Substitutions in a nanobody against a bacterial Aha1-like protein

The target is a bacterial protein containing an Activator of Hsp90 ATPase homologue 1/2-like C-terminal domain. Its site combines surface loops with a neighbouring helix, and the binder is a nanobody (VHH). All structures and binding effects here are computed, and none are measured.

Target sequence: MNEYVQGKDVRVQVTVGAPVERAFQVFTEQAHRWWPAPYRIGAGGERTDLVIEPKPGGRWYEVTDDGAECAWGTVLEWDAPHHLALSWAITPAFRPETDGAKASRVDVAFTADGPNRTVVTLVHSGLERHGSGWEQARDALAADGAWPGVLGSYAAVTDAV

Starting binder: QVQLVESGGGVVQAGGSLRLSCAASGSTSKMLAMAWYRQAPGNVRRLVAAIFEALGIINYEDSVRGRFTISRDNAENTVSLQMNSLKPEDTAIYYCNVFSKDLRNSPYGESWGQGTQVTVSS

Numbering runs sequentially along each chain, without an antibody scheme. The starting binder covers the target's P36 to Y39 loop, F94, and the stretch from A140 to S153, and forms salt bridges with the target's E46, D65 and D144. Every substitution is in the binder and is made on the running best, initially the starting design.

1. Q: Does the P107R+Y108G+E110V variant bind more tightly or more loosely than the running best? A: More tightly, by prediction, and it becomes the running best. In CDR3, P107 has no steady contact, whereas R107 packs on the target's A155 and A156, hydrogen-bonds to its T15 backbone and forms a salt bridge with its D159. G108 gives up the tyrosine's packing and hydrogen bond to target D144, but pairs backbone to backbone with target G152. V110 trades a hydrogen bond to the target's A37 backbone for packing on P36. Losing the ring may let the loop lie closer to the helix, though no substitution can be credited alone.

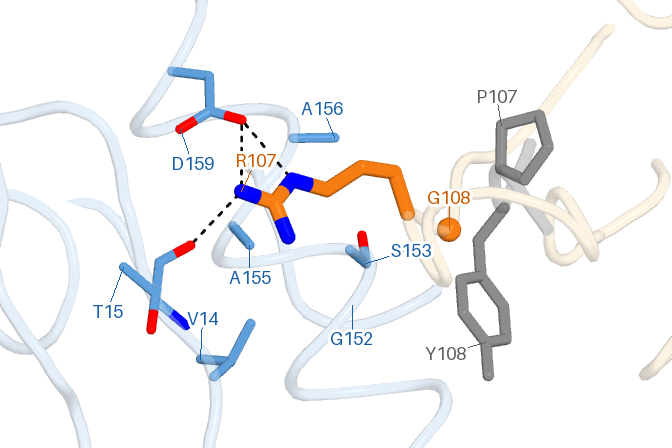
Y108G and P107R near target T15, G152, A155, A156 and D159, with old side chains gray, new ones orange and target residues blue. Throughout, dashed lines are the polar contacts of just the one model drawn; a bond that most other predictions lack is treated as absent in the text.

2. Q: Following R107L, how does the binder compare with the running best? A: It is predicted to bind far worse, so R107 stays. Leucine can form neither the salt bridge with target D159 nor the arginine's hydrogen bond to T15, and it packs on target V157 instead. The pose shifts, the binder's K30 and L32 lose target D144, and its R65 comes near the like-charged target R95. The arginine's polar tip probably helps anchor the whole pose.

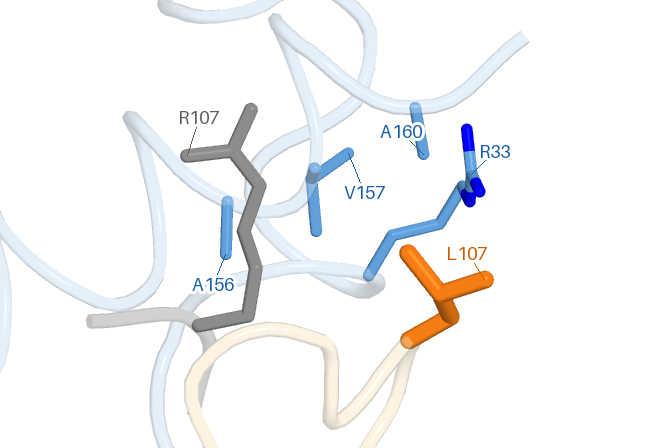
R107L near target A156, V157 and A160, with the old binder laid onto the new pose.

3. Q: Does the F52L variant bind better or worse than the running best? A: Far better, according to the prediction, and L52 is carried forward. This CDR2 residue packs on the target's P38 and Y39 both before and after, and framework V44 regains a contact with target D65. The contacts hardly explain so large a gain. A smaller, branched hydrophobic side chain may simply fit against those rings more comfortably.

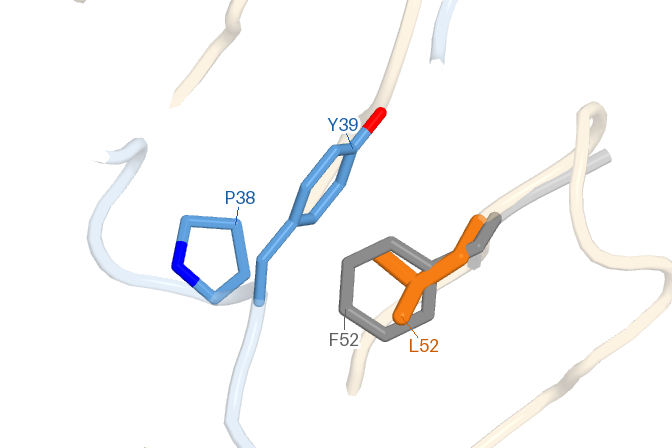
F52L beside target P38 and Y39.

4. Q: Does L52N+I57L+K101L confer improved recognition of the target? A: No, predicted recognition worsens sharply, and the running best stands. N52 keeps target Y39 but loses P38. Also in CDR2, L57 only grazes target F94, on which isoleucine packs. In CDR3, L101 replaces a salt bridge to target D144 with packing on G149. A polar group on a hydrophobic patch, looser packing and a lost charge pair could each contribute.

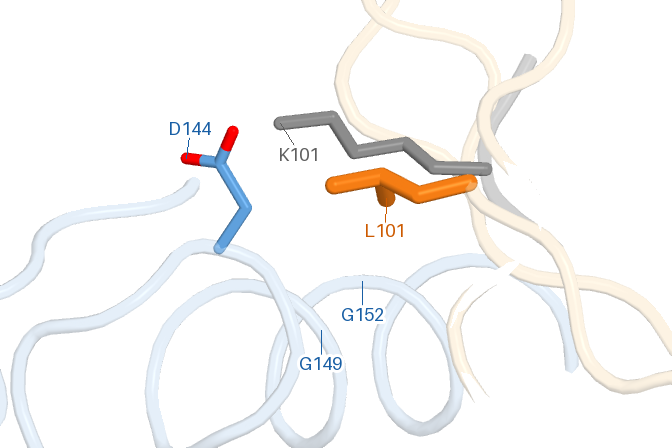
K101L near target D144, G149 and G152.

5. Q: Could N97W+V110E cost the binder some of its grip? A: No, the modelled grip tightens, and this variant becomes the running best. At the base of CDR3, N97 only brushes target P38, while W97 packs on both P36 and P38. A broad aromatic face is a natural partner for proline rings. E110 keeps the valine's contact with target P36 and restores the hydrogen bond to the A37 backbone. Framework R46 and L47 also gain packing, on target E46 and P38 respectively. This trial cannot divide the credit.

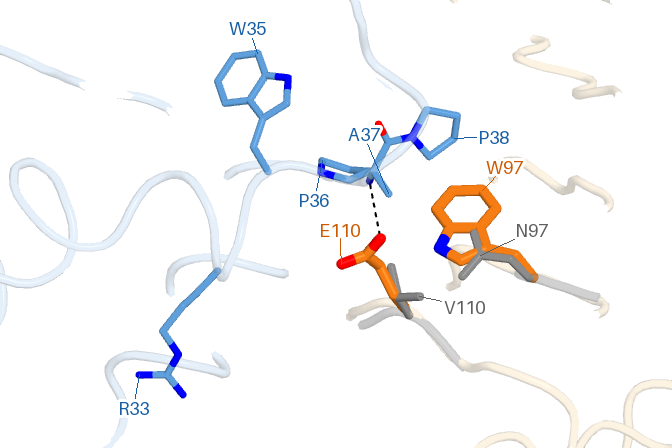
V110E and N97W beside target P36, A37 and P38.

6. Q: What happens to binding when the binder carries L52N+F99Y+R107F? A: Predicted binding deteriorates greatly, and the variant is set aside. The complex cannot be modelled with confidence, so its new contacts are unknown. In the running best, L52 packs on target P38 and Y39, CDR3's F99 sits among target P36, Y39, G149 and S153, and R107 pairs with target D159. Adding polarity at the first two positions while removing the charge at the third may disturb too much at once.

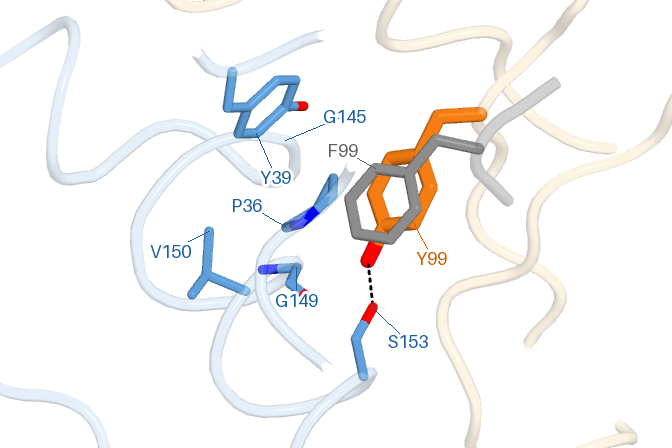
F99Y with target P36, Y39, G149 and S153.

7. Q: Does the E110D variant bind more tightly or more loosely than the running best? A: Neither; it is expected to bind about as well, and E110 stays. Aspartate keeps the charge but is a carbon shorter, and it loses both the packing on target P36 and the hydrogen bond to the A37 backbone. Those contacts therefore seem to add little, which suggests, without proving, that W97 matters more in trial 5.

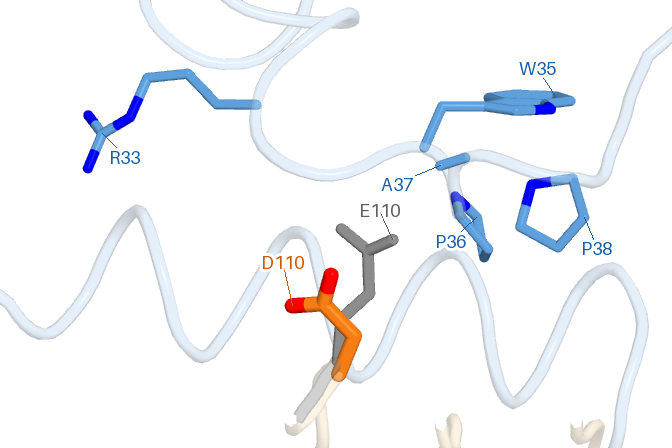
E110D near target P36, A37 and P38.

8. Q: Following F99L+R107Y+G109L, how does the binder compare with the running best? A: It is predicted to bind comparably, so nothing is carried forward. Of the phenylalanine's target partners, L99 retains only P36. Y107 loses the link to target T15 but still packs on A155 and A156, and it hydrogen-bonds to D159. L109, in CDR3, only skims target A156, as glycine does S153. A neutral hydrogen-bond donor may thus serve at 107, although the effects could be offsetting one another.

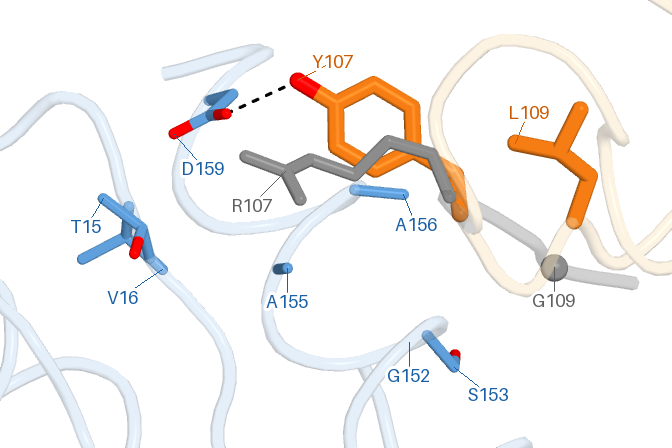
R107Y and G109L near target S153, A155, A156 and D159.

9. Q: Does the L32I+K101T+G108F variant bind better or worse than the running best? A: Far worse; computed binding drops steeply and the running best is kept. In CDR1, I32 holds target G145 but loses D144. T101, short and uncharged, loses the salt bridge to that same aspartate and finds no lasting partner. F108 packs on target G149 and G152 but lacks the glycine's backbone hydrogen bond. Weaker engagement of D144 and a ring that holds the loop off the helix are both plausible causes.

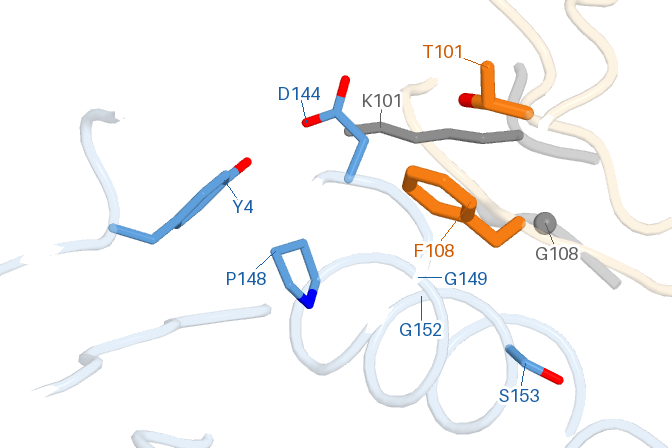
G108F and K101T near target D144, G149 and G152.

10. Q: Does L32T+F99V+E110T confer improved recognition of the target? A: No, recognition is predicted to be much poorer, and none of these is kept. T32 preserves the packing on target D144 and G145. V99 scarcely reaches target P36 and Y39, T110 makes no stable contact, and the binder's R107 loses its packing on target A155 and A156. Since trial 7 tolerates losing the contacts at 110, an underfilled position 99 is a likelier cause, though the added polarity at 32 may also count.

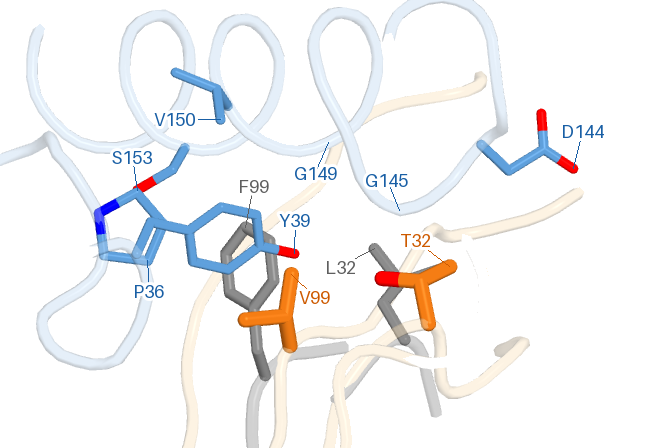
F99V and L32T near target P36, Y39, D144 and G145.

11. Q: Could W97N+R107P+G108Y cost the binder some of its grip? A: Yes, the modelled grip loosens greatly, and the running best holds. These reversions leave L52 as the only change from the start. N97 gives up the packing on target P36 and P38, and P107 loses the arginine's hold on target T15, A155, A156 and D159. Y108 recovers its hydrogen bond to target D144 and its packing on P148, G149 and G152, but loses the backbone pairing. The tyrosine's contacts apparently cannot make up for these losses.

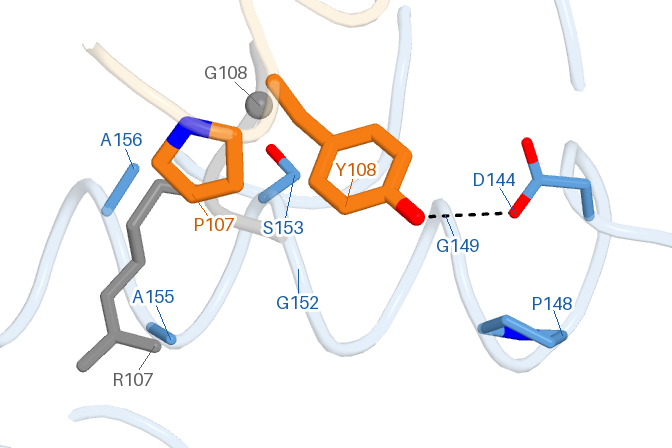
G108Y and R107P near target D144, P148, G149, G152 and A156.

12. Q: What happens to binding when the binder carries S106D+G109L? A: Predicted binding stays level, and the running best is unchanged. Serine and aspartate at 106 both only graze target G152, while position 109 swaps a faint contact with target S153 for one with A156. These CDR3 side chains seem too peripheral for added charge or bulk to matter much.

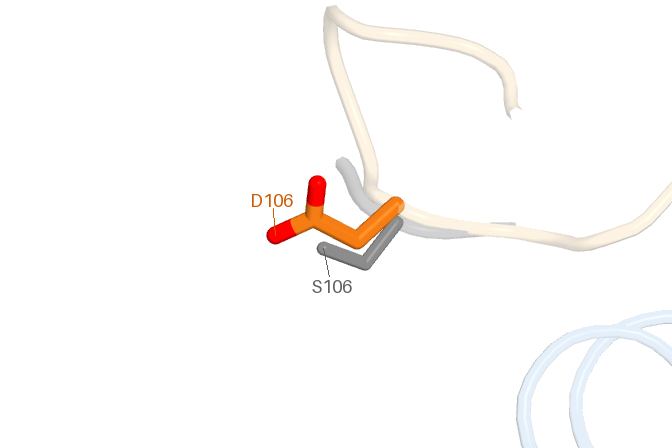
S106D, with no target residue close enough to be drawn.

13. Q: Does the F99W+R107K+G109L variant bind more tightly or more loosely than the running best? A: Neither; it is predicted to bind about as well and is not adopted. W99 keeps target P36, Y39 and G149, adds G145 and V150, and hydrogen-bonds to S153. K107 retains the salt bridge with target D159 and the packing on A156, but loses T15 and A155. L109 remains marginal. Position 99 evidently has room for a larger ring, and gains there may balance losses at 107.

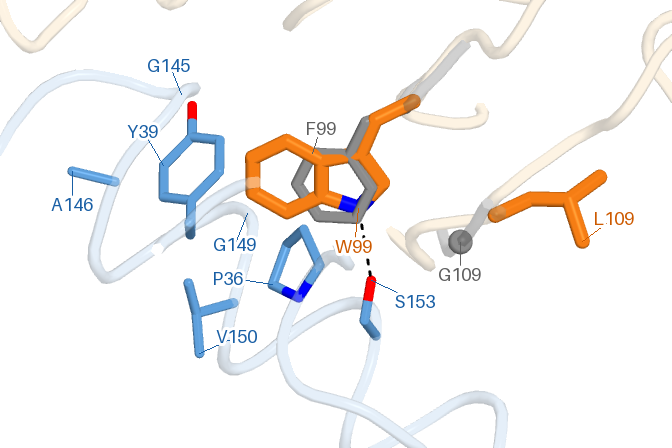
F99W and G109L near target P36, Y39, G145, G149, V150 and S153.

14. Q: Following W97V+F99N+E110I, how does the binder compare with the running best? A: It is expected to bind far worse and is dropped. V97 barely reaches target P38 and loses P36. N99 still contacts target P36 and Y39 and hydrogen-bonds to Y39 and S153, but leaves G149. I110 packs on target P36 and P38 without the bond to A37. Framework R46 and L47 lose contacts with target E46. The new hydrogen bonds and packing probably fail to replace the buried surface of two aromatic rings.

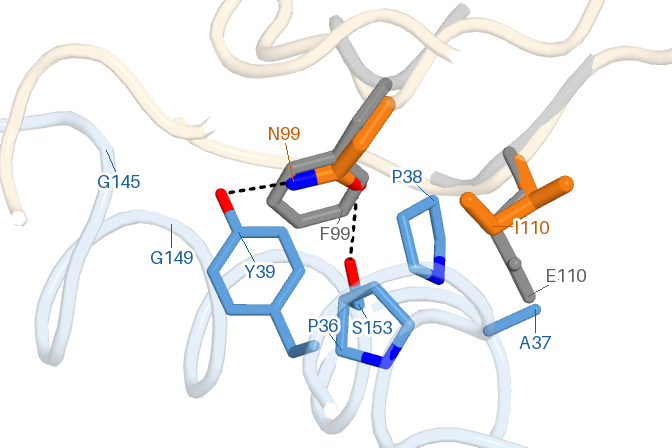
F99N and E110I near target P36, A37, P38, Y39 and S153.

15. Q: Does the N105P variant bind better or worse than the running best? A: Worse; predicted binding drops, so N105 stays. Neither residue has a steady target contact at this CDR3 position, and the only contact lost is framework L47 on target P38. The contacts offer little explanation. Proline restricts the backbone and lacks an amide hydrogen, so it may distort the loop that presents R107 and G108.

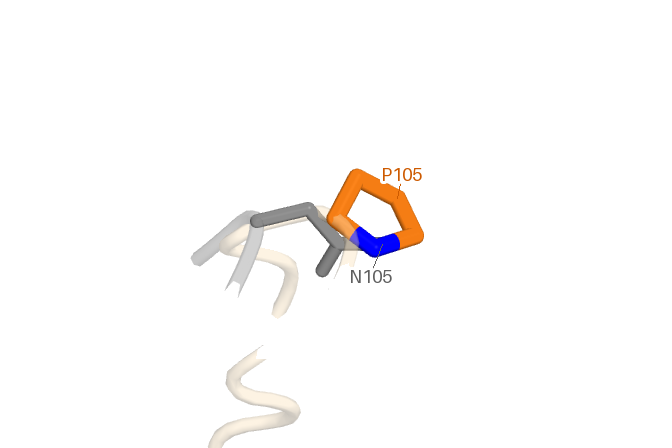
N105P, with no target residue close enough to be drawn.

The best design overall comes from trial 5 and carries F52L+N97W+P107R+Y108G, with position 110 back at its original glutamate. It is predicted to bind far better than the starting binder, and its interface is modelled with confidence.

Final binder: QVQLVESGGGVVQAGGSLRLSCAASGSTSKMLAMAWYRQAPGNVRRLVAAILEALGIINYEDSVRGRFTISRDNAENTVSLQMNSLKPEDTAIYYCWVFSKDLRNSRGGESWGQGTQVTVSS

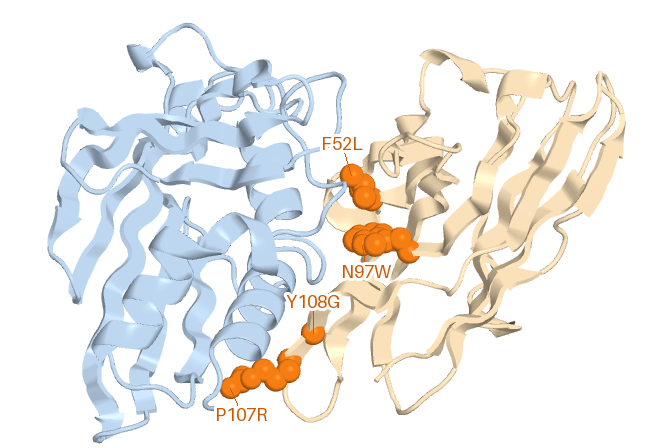
The whole final complex, with the target pale blue, the binder pale orange and side chains that differ from the start as orange spheres.

The predictions favor hydrophobic cover over the target's P36, P38 and Y39: leucine rather than phenylalanine at binder position 52, tryptophan at 97, and a sizeable hydrophobic residue at 99, where phenylalanine is retained and leucine or tryptophan is tolerated in combinations. Along the target's helix, they favor a long side chain at 107 that can bond with D159, such as arginine or possibly lysine or tyrosine, followed by glycine at 108 to pair with the target's G152 backbone. They also favor keeping the binder's L32 and K101 at target D144, and its I57 on target F94, though these are tested only in combinations.

Binder positions 106, 109 and 110 look more permissive. The clearest changes to avoid are leucine at 107 and proline at 105. On evidence from combined substitutions, the predictions also disfavor asparagine at 52, small residues at 97 or 99, a ring at 108 and loss of the positive charge at 101.